The surface of the chemotaxis protein CheY that this nanobody covers is an exposed strand edge flanked by helices, with both nonpolar and charged side chains along it. The target, a response regulator from Desulfovibrionales, has the sequence: MPMLIVADDSMFQRFQSAKTAKEAGFEVIEAKDGAECLRLLREHHPDVLLLDLNMPDPGGVAVLEALAAEAADVRVCVVTADIQETTKARCLELGARAFLNKPVDHDVLRRMLADLLAECGC

The starting nanobody is: EVQLVESGGGLVQPGGSLRLSCTASGMLSNIESMGWYRQAPGNQRELAATITSGGGTKYADSVKGRFTISRDKNTVYLQMNSLKPEDTAVYYCHLLLQASPNLYYQYWGQGTQVTVSS

Here is the predicted structure of the unmutated complex.
């Protein structure tokens, strides 16, 4: 069963994303901040990370930087309300696989997760 | 599935030219942009050139006037003229797809080595 971490400091958003990911066939682990996210990434080695950028330090970009430095094999999908092009460009350079603008549409998220599952061969 | 296949790298003397190509294949609904990034040893990956679906181009300052990006459907080309030792890097093909108004996927090639040395 493919594994996914949802990292978002919004309890409501994290719950909704986790529910959609479970429905898509993932085993889901929730992280409420970047520090917990980094710990869980090292412990579980998930296939997919849904990553909010706007979290208390370390934020989403710092998580991406850590993953890029380790050449980690996780597919990171950034979920952001941030419209700044410089932040988006930085995430692209760090290897984010996908971007999804908030507010998160359930059907769009479900489709994205299905596409990622197809890529995994799972 | 989406795949990117790069070619055209190699070893060339200073002042020489190379032409990179990259073909995207698979389920390609809406290509937002294609382009080339490069990464020299010990450096971060940086943009070299990009071309949007509308034909708009953007170049890093360090390559303006020497590099020309072009695109024919699903294939992007980078013509690199007047090559310098500082252009030595792995060049990665980049593809940005817009799957829906709020959803983007990016894809990277495996990279092709360009070495400029006498």

Residues are numbered sequentially along each chain, not by an antibody scheme. All structures and binding outcomes here are computed, and none has been measured.

At the start, the binder's CDR3 loop runs alongside the target strand. Binder residues Asn102, Tyr104 and Gln106 form backbone hydrogen bonds with target Asn101, Phe99 and Arg97, respectively. Between them, the binder's Leu103 and Tyr105 reach toward a neighbouring helix. This design is the first lead.

The first variant changes tyrosine 107 to histidine and is predicted to be neutral. The tyrosine lies against target Arg97 and hydrogen-bonds to it, whereas the smaller histidine only grazes target Arg97 and Glu119. Binder Gln106 gains a backbone hydrogen bond to the arginine, perhaps offsetting the loss. The lead is unchanged.

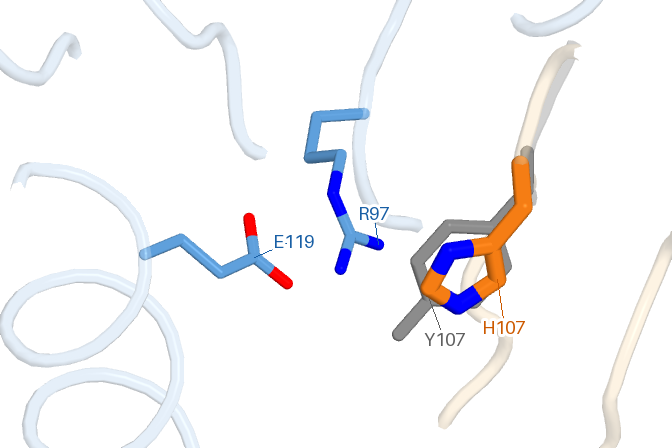
Tyrosine 107 to histidine near target Arg97 and Glu119, with the old side chain gray, the new one orange and the target's residues blue. Here and below, any dashes link polar atoms that lie close in one sampled model; the discussion ignores those that don't recur across predictions.

Changing leucine 103 to valine is predicted to make binding much weaker. The leucine sits in a hydrophobic patch formed by target Leu100, Val108 and Met112, and with valine no reliable binding arrangement emerges. Valine is a carbon shorter and branches next to the backbone, so it probably cannot fill the same space.

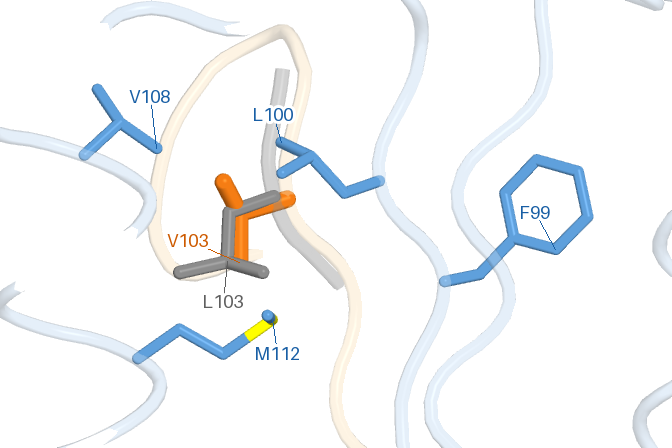
Leucine 103 to valine, with target Phe99, Leu100, Val108 and Met112.

Combining leucine 103 to valine with tyrosine 105 to phenylalanine and tyrosine 107 to lysine is predicted to be deleterious. Again the binder cannot be placed with confidence. Phenylalanine lacks the hydroxyl that Tyr105 offers target Asp115, and lysine brings a positive charge toward target Arg97, but the valine alone could account for the result.

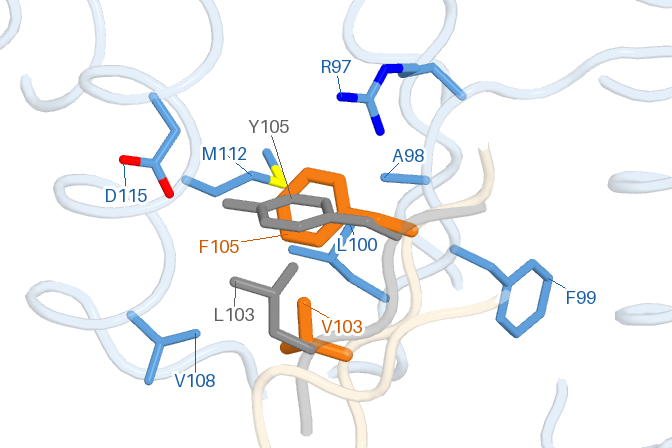
Tyrosine 105 to phenylalanine and leucine 103 to valine, near target Leu100, Val108, Met112 and Asp115.

With alanine 99 to phenylalanine and leucine 103 to isoleucine, the nanobody is predicted to bind more weakly. Where alanine only brushes target Arg111, phenylalanine rests on it and on target Val108 and Met112, and isoleucine still occupies the hydrophobic patch. However, binder Tyr105 loses its hold on target Asp115, so the added nonpolar contact may come at a neighbour's expense.

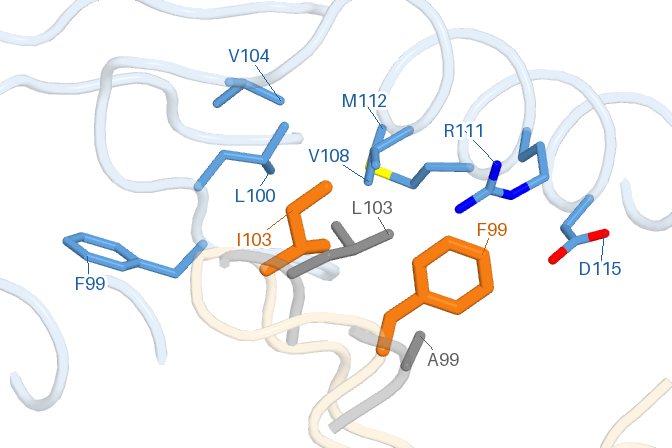
Leucine 103 to isoleucine and alanine 99 to phenylalanine, near target Leu100, Val108, Arg111 and Met112.

Alanine 99 to proline, paired with tyrosine 107 to phenylalanine, is predicted to be beneficial. Proline makes no lasting contact with the target, phenylalanine stays against target Arg97 without the hydrogen bond, and binder Tyr104 gains a hydrogen bond to target Lys88. Proline may favor a suitable loop shape by restricting the backbone, though neither substitution is isolated here. Both are carried forward in the new lead.

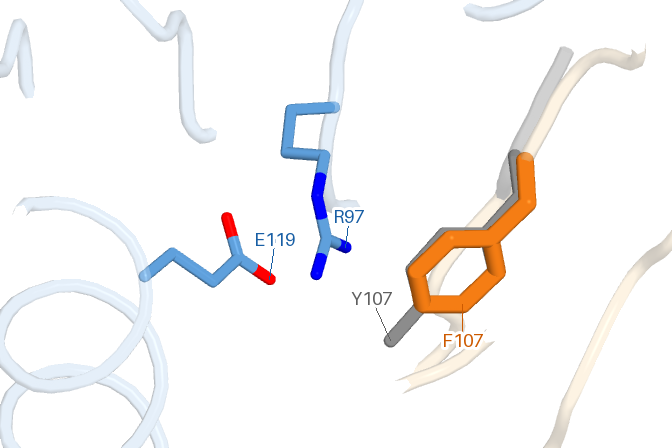
Tyrosine 107 to phenylalanine, with target Arg97 and Glu119.

A variant with leucine 103 to isoleucine and phenylalanine 107 to aspartate is predicted to bind more weakly than the current lead. Aspartate trades ring packing for a salt bridge with target Arg97, but isoleucine no longer reaches target Met112, and binder Tyr105 parts from target Ala98 and Asp115. An exposed salt bridge competes with water and may be poor compensation.

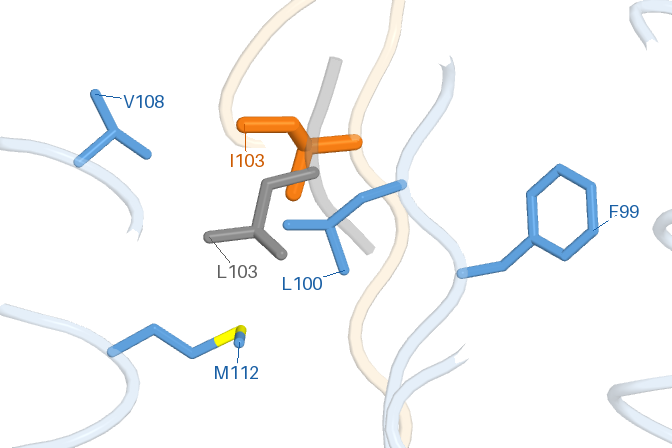
Leucine 103 to isoleucine, beside target Leu100, Val108 and Met112.

Asparagine 102 to glutamine, leucine 103 to glycine and tyrosine 105 to proline are together predicted to be strongly deleterious. No dependable pose remains. Glycine strips away the side chain that fills the hydrophobic patch, while proline removes an aromatic ring and is ill suited to a paired strand. Their separate costs are unknown.

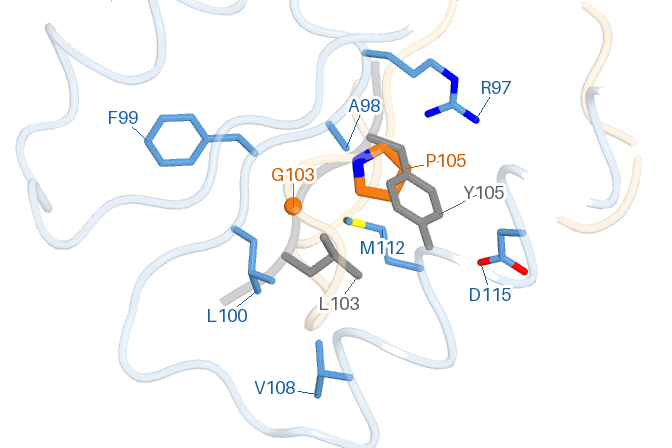
Tyrosine 105 to proline and leucine 103 to glycine, laid onto the earlier design's pose near target Ala98, Leu100, Met112 and Asp115.

On changing glutamine 106 to serine, the binder is predicted to bind more tightly. Glutamine touches target Leu92 and hydrogen-bonds to the backbone of target Leu92 and Ala96, while serine keeps only the backbone pairing with target Arg97. The contacts do not explain the gain, although a short side chain has less flexibility to lose on binding. Ser106 joins the lead.

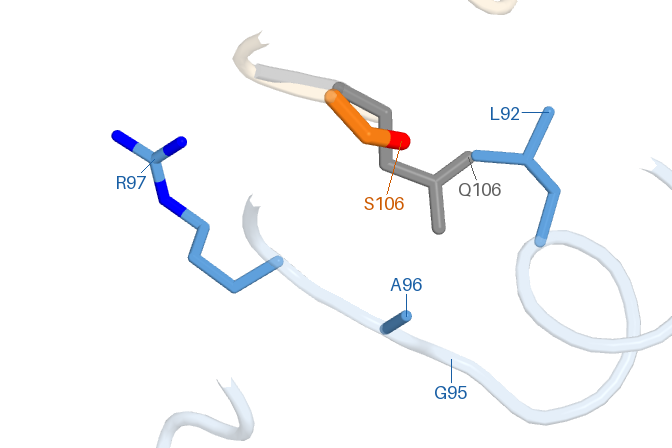
Glutamine 106 to serine, with target Leu92, Ala96 and Arg97.

Tyrosine 104 to leucine, serine 106 to asparagine and phenylalanine 107 to tyrosine leave predicted binding about the same. Leucine keeps the backbone pairing with target Phe99 while its side chain meets target Lys88 instead. Asparagine restores hydrogen bonds to the backbone of target Leu92 and Ala96, and tyrosine lies on target Arg97. The strand pairing survives, which may explain the tolerance, and the lead stands.

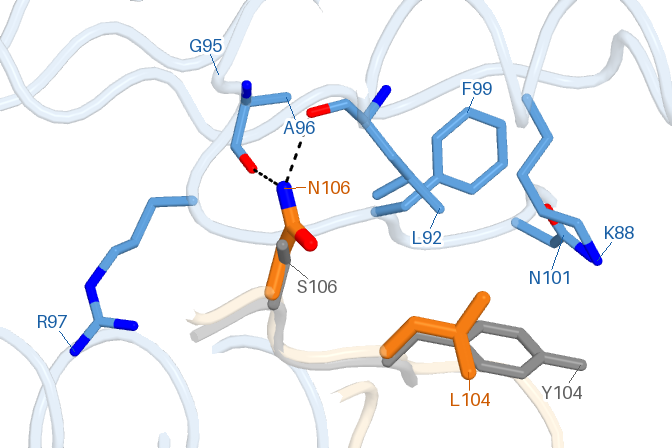
Serine 106 to asparagine and tyrosine 104 to leucine, near target Lys88, Leu92, Ala96 and Phe99.

Much weaker binding is predicted for leucine 103 to isoleucine with serine 106 to lysine. The model finds no convincing placement. Isoleucine still allows a defined interface in earlier variants, so the long, positive lysine near target Arg97 may add to the difficulty.

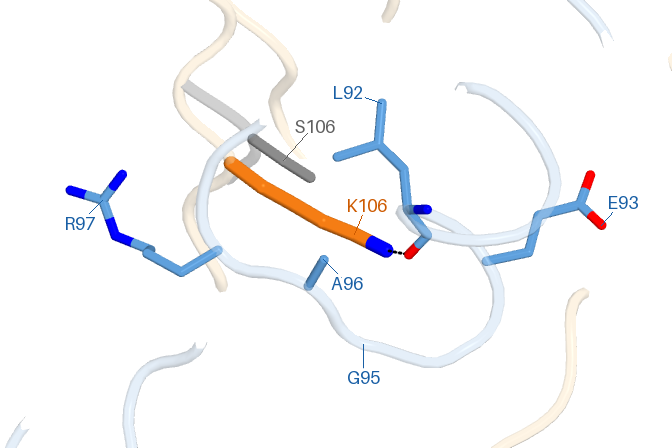
Serine 106 to lysine, near target Leu92, Glu93, Ala96 and Arg97.

The combination of leucine 96 to threonine, leucine 103 to histidine and tyrosine 104 to glutamate is predicted to be highly deleterious. In the current lead, these positions cover target Leu92, the hydrophobic patch and target Phe99, respectively, and the variant has no trustworthy pose. Each substitution offers a more polar group to a nonpolar surface, a likely shared cause.

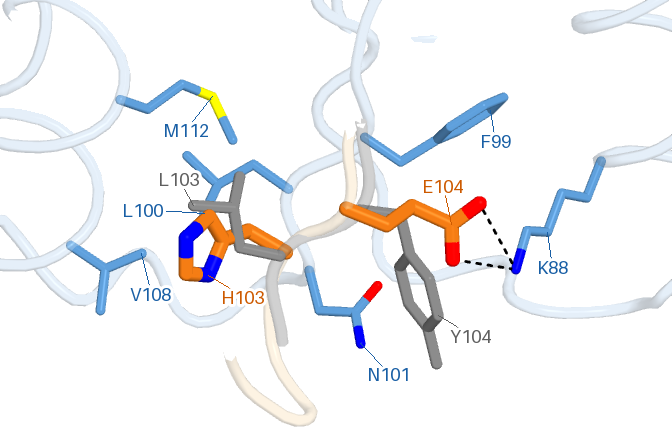
Leucine 103 to histidine and tyrosine 104 to glutamate, near target Phe99, Leu100, Val108 and Met112.

With leucine 103 to isoleucine and tyrosine 105 to leucine, the design is predicted to bind far more weakly. Isoleucine retains only target Val108. The new leucine skims target Arg97 and Ala98, giving up the tyrosine's contact with target Met112 and its hydrogen bond to target Asp115. Hydrophobicity alone seems insufficient without the matching shape and reach.

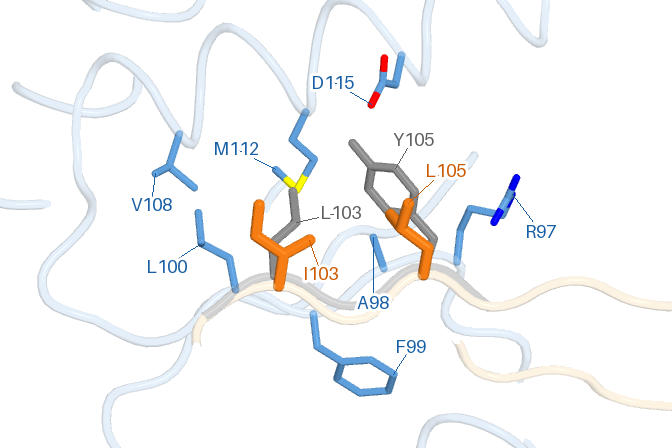
Leucine 103 to isoleucine and tyrosine 105 to leucine, near target Ala98, Val108, Met112 and Asp115.

Returning phenylalanine 107 to tyrosine on its own is predicted to be neutral. Either ring rests on target Arg97. The hydroxyl adds a hydrogen bond to it, and the backbone of binder Leu47 gains one to target Glu93, but these may merely replace bonds to water. The lead keeps phenylalanine.

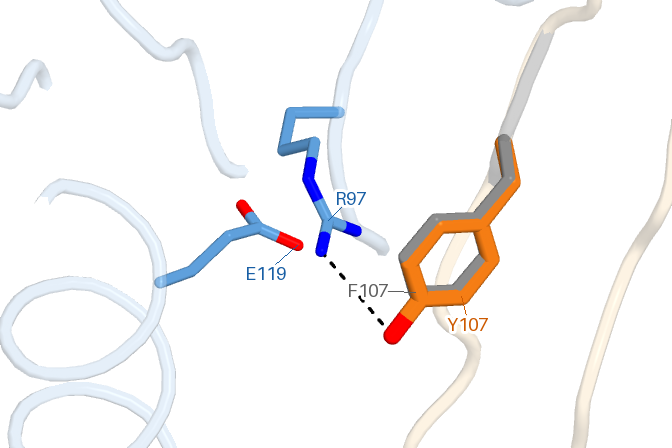
Phenylalanine 107 to tyrosine, with target Arg97 and Glu119.

A large loss of binding is predicted for asparagine 102 to aspartate, serine 106 to glutamine and phenylalanine 107 to tyrosine. The binder moves on the target. Aspartate leaves target Asn101 for a salt bridge with target Arg97, close to the like charge of target Glu119. Glutamine now pairs with target Phe99 and Asn101, tyrosine bonds to target Lys88, and binder Tyr105 leaves target Met112. Since the starting design accommodates both Gln106 and Tyr107, the aspartate is the likeliest trigger.

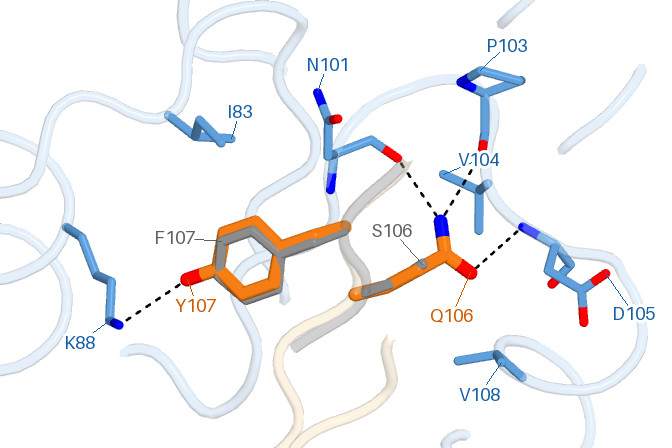
Serine 106 to glutamine and phenylalanine 107 to tyrosine, with the old binder laid onto the new pose near target Lys88, Asn101, Pro103 and Asp105.

Histidine 94 to asparagine, proline 99 to tyrosine and serine 106 to lysine give a variant predicted to bind much more weakly. Asparagine loses the histidine's contact with target Leu92, although lysine now touches that residue and keeps the backbone pairing with target Arg97. Tyrosine leans on target Arg111, which proline scarcely meets. These modest changes do not explain so large a drop.

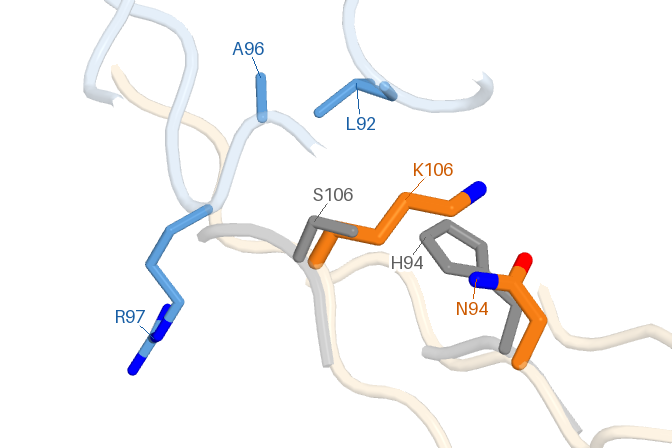
Serine 106 to lysine and histidine 94 to asparagine, with target Leu92, Ala96 and Arg97.

Leucine 103 to phenylalanine with tyrosine 105 to glutamine is predicted to be severely deleterious. Phenylalanine meets the same target residues as leucine, but glutamine only brushes target Arg97, Ala98 and Asp115. Losing the tyrosine's packing and hydrogen bond is the more visible cause, though a rigid ring at 103 may also fit poorly.

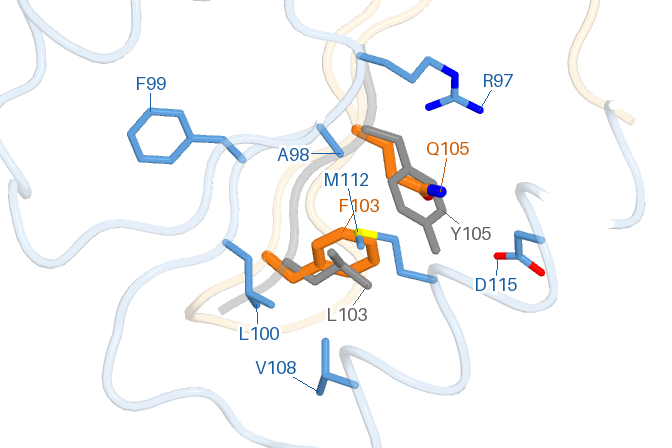
Leucine 103 to phenylalanine and tyrosine 105 to glutamine, near target Leu100, Val108, Met112 and Asp115.

Serine 100 to leucine, tyrosine 104 to leucine and phenylalanine 107 to tyrosine are together predicted to tighten binding. Serine hardly reaches target Val108, whereas leucine settles against it, and binder Asn102 now does too. Binder Leu104 preserves both pairing and packing with target Phe99, and binder Tyr107 stays on target Arg97. The latter two substitutions appear earlier in neutral variants, so wider hydrophobic coverage by the leucine at 100 is a plausible but unproven cause. All three enter the lead.

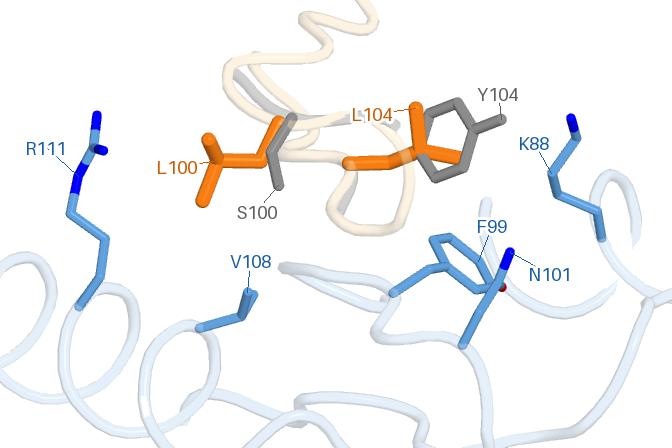
Tyrosine 104 to leucine and serine 100 to leucine, near target Lys88, Phe99, Val108 and Arg111.

Glycine 56 to serine, in CDR2, makes no appreciable difference to predicted binding. Neither residue holds a contact with the target, so little effect is expected, although binder Tyr107 picks up a hydrogen bond to target Arg97. The substitution is not kept.

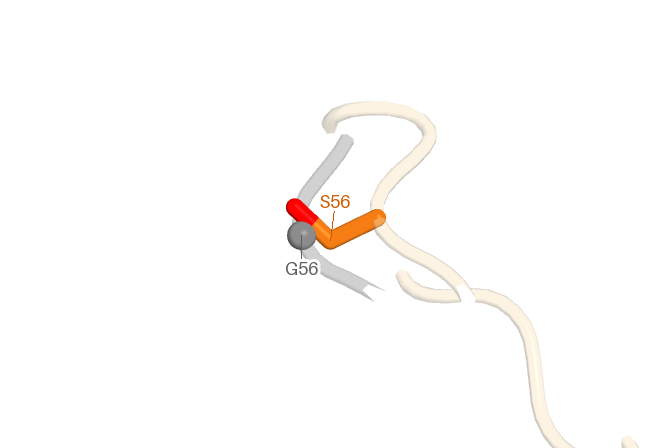
Glycine 56 to serine, with no target residue close enough to be drawn.

The best design overall is therefore the current lead: EVQLVESGGGLVQPGGSLRLSCTASGMLSNIESMGWYRQAPGNQRELAATITSGGGTKYADSVKGRFTISRDKNTVYLQMNSLKPEDTAVYYCHLLLQPLPNLLYSYWGQGTQVTVSS

It differs from the start by Pro99, Leu100, Leu104 and Ser106, with position 107 back at tyrosine. It is predicted to bind much more tightly than the start, through a confidently modelled interface. Beyond CDR3, the binder's framework residues Tyr37 and Leu47 meet target Glu93, and its Gln44 hydrogen-bonds to target Arg90.

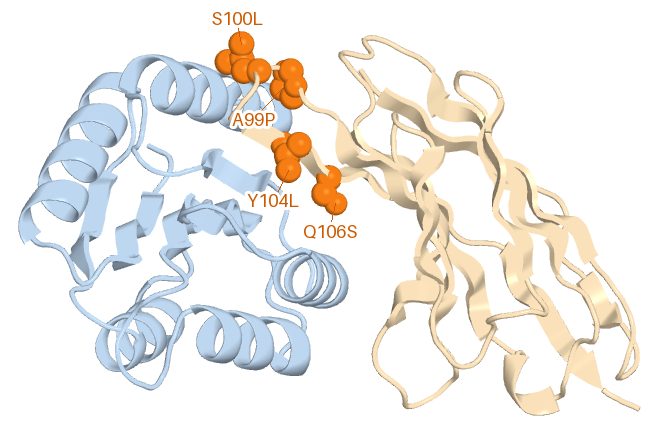
The whole final complex, with the target pale blue, the binder pale orange and the side chains that differ from the start as orange spheres.

For this target, the predictions favor a CDR3 that pairs its backbone at positions 102, 104 and 106 with CheY's Asn101, Phe99 and Arg97. They favor leucine at binder position 103, against target Val108 and Met112, and tyrosine at 105, which both packs and bonds to target Asp115. Every variant altering either is predicted to bind more weakly, though only valine at 103 is tested alone. Elsewhere on the binder, small serine is preferred to glutamine at 106, leucine or tyrosine can serve at 104, and an aromatic ring suits 107, with its hydroxyl optional. Proline at 99 and leucine at 100 are favored in combination with other substitutions, and His94 and Leu96 cover target Leu92. The predictions argue against shortening or reshaping the side chains at 103 and 105, placing polar groups on the nonpolar surfaces, and introducing charges at 102, 104, 106 or 107, although such charges are tried only alongside other changes.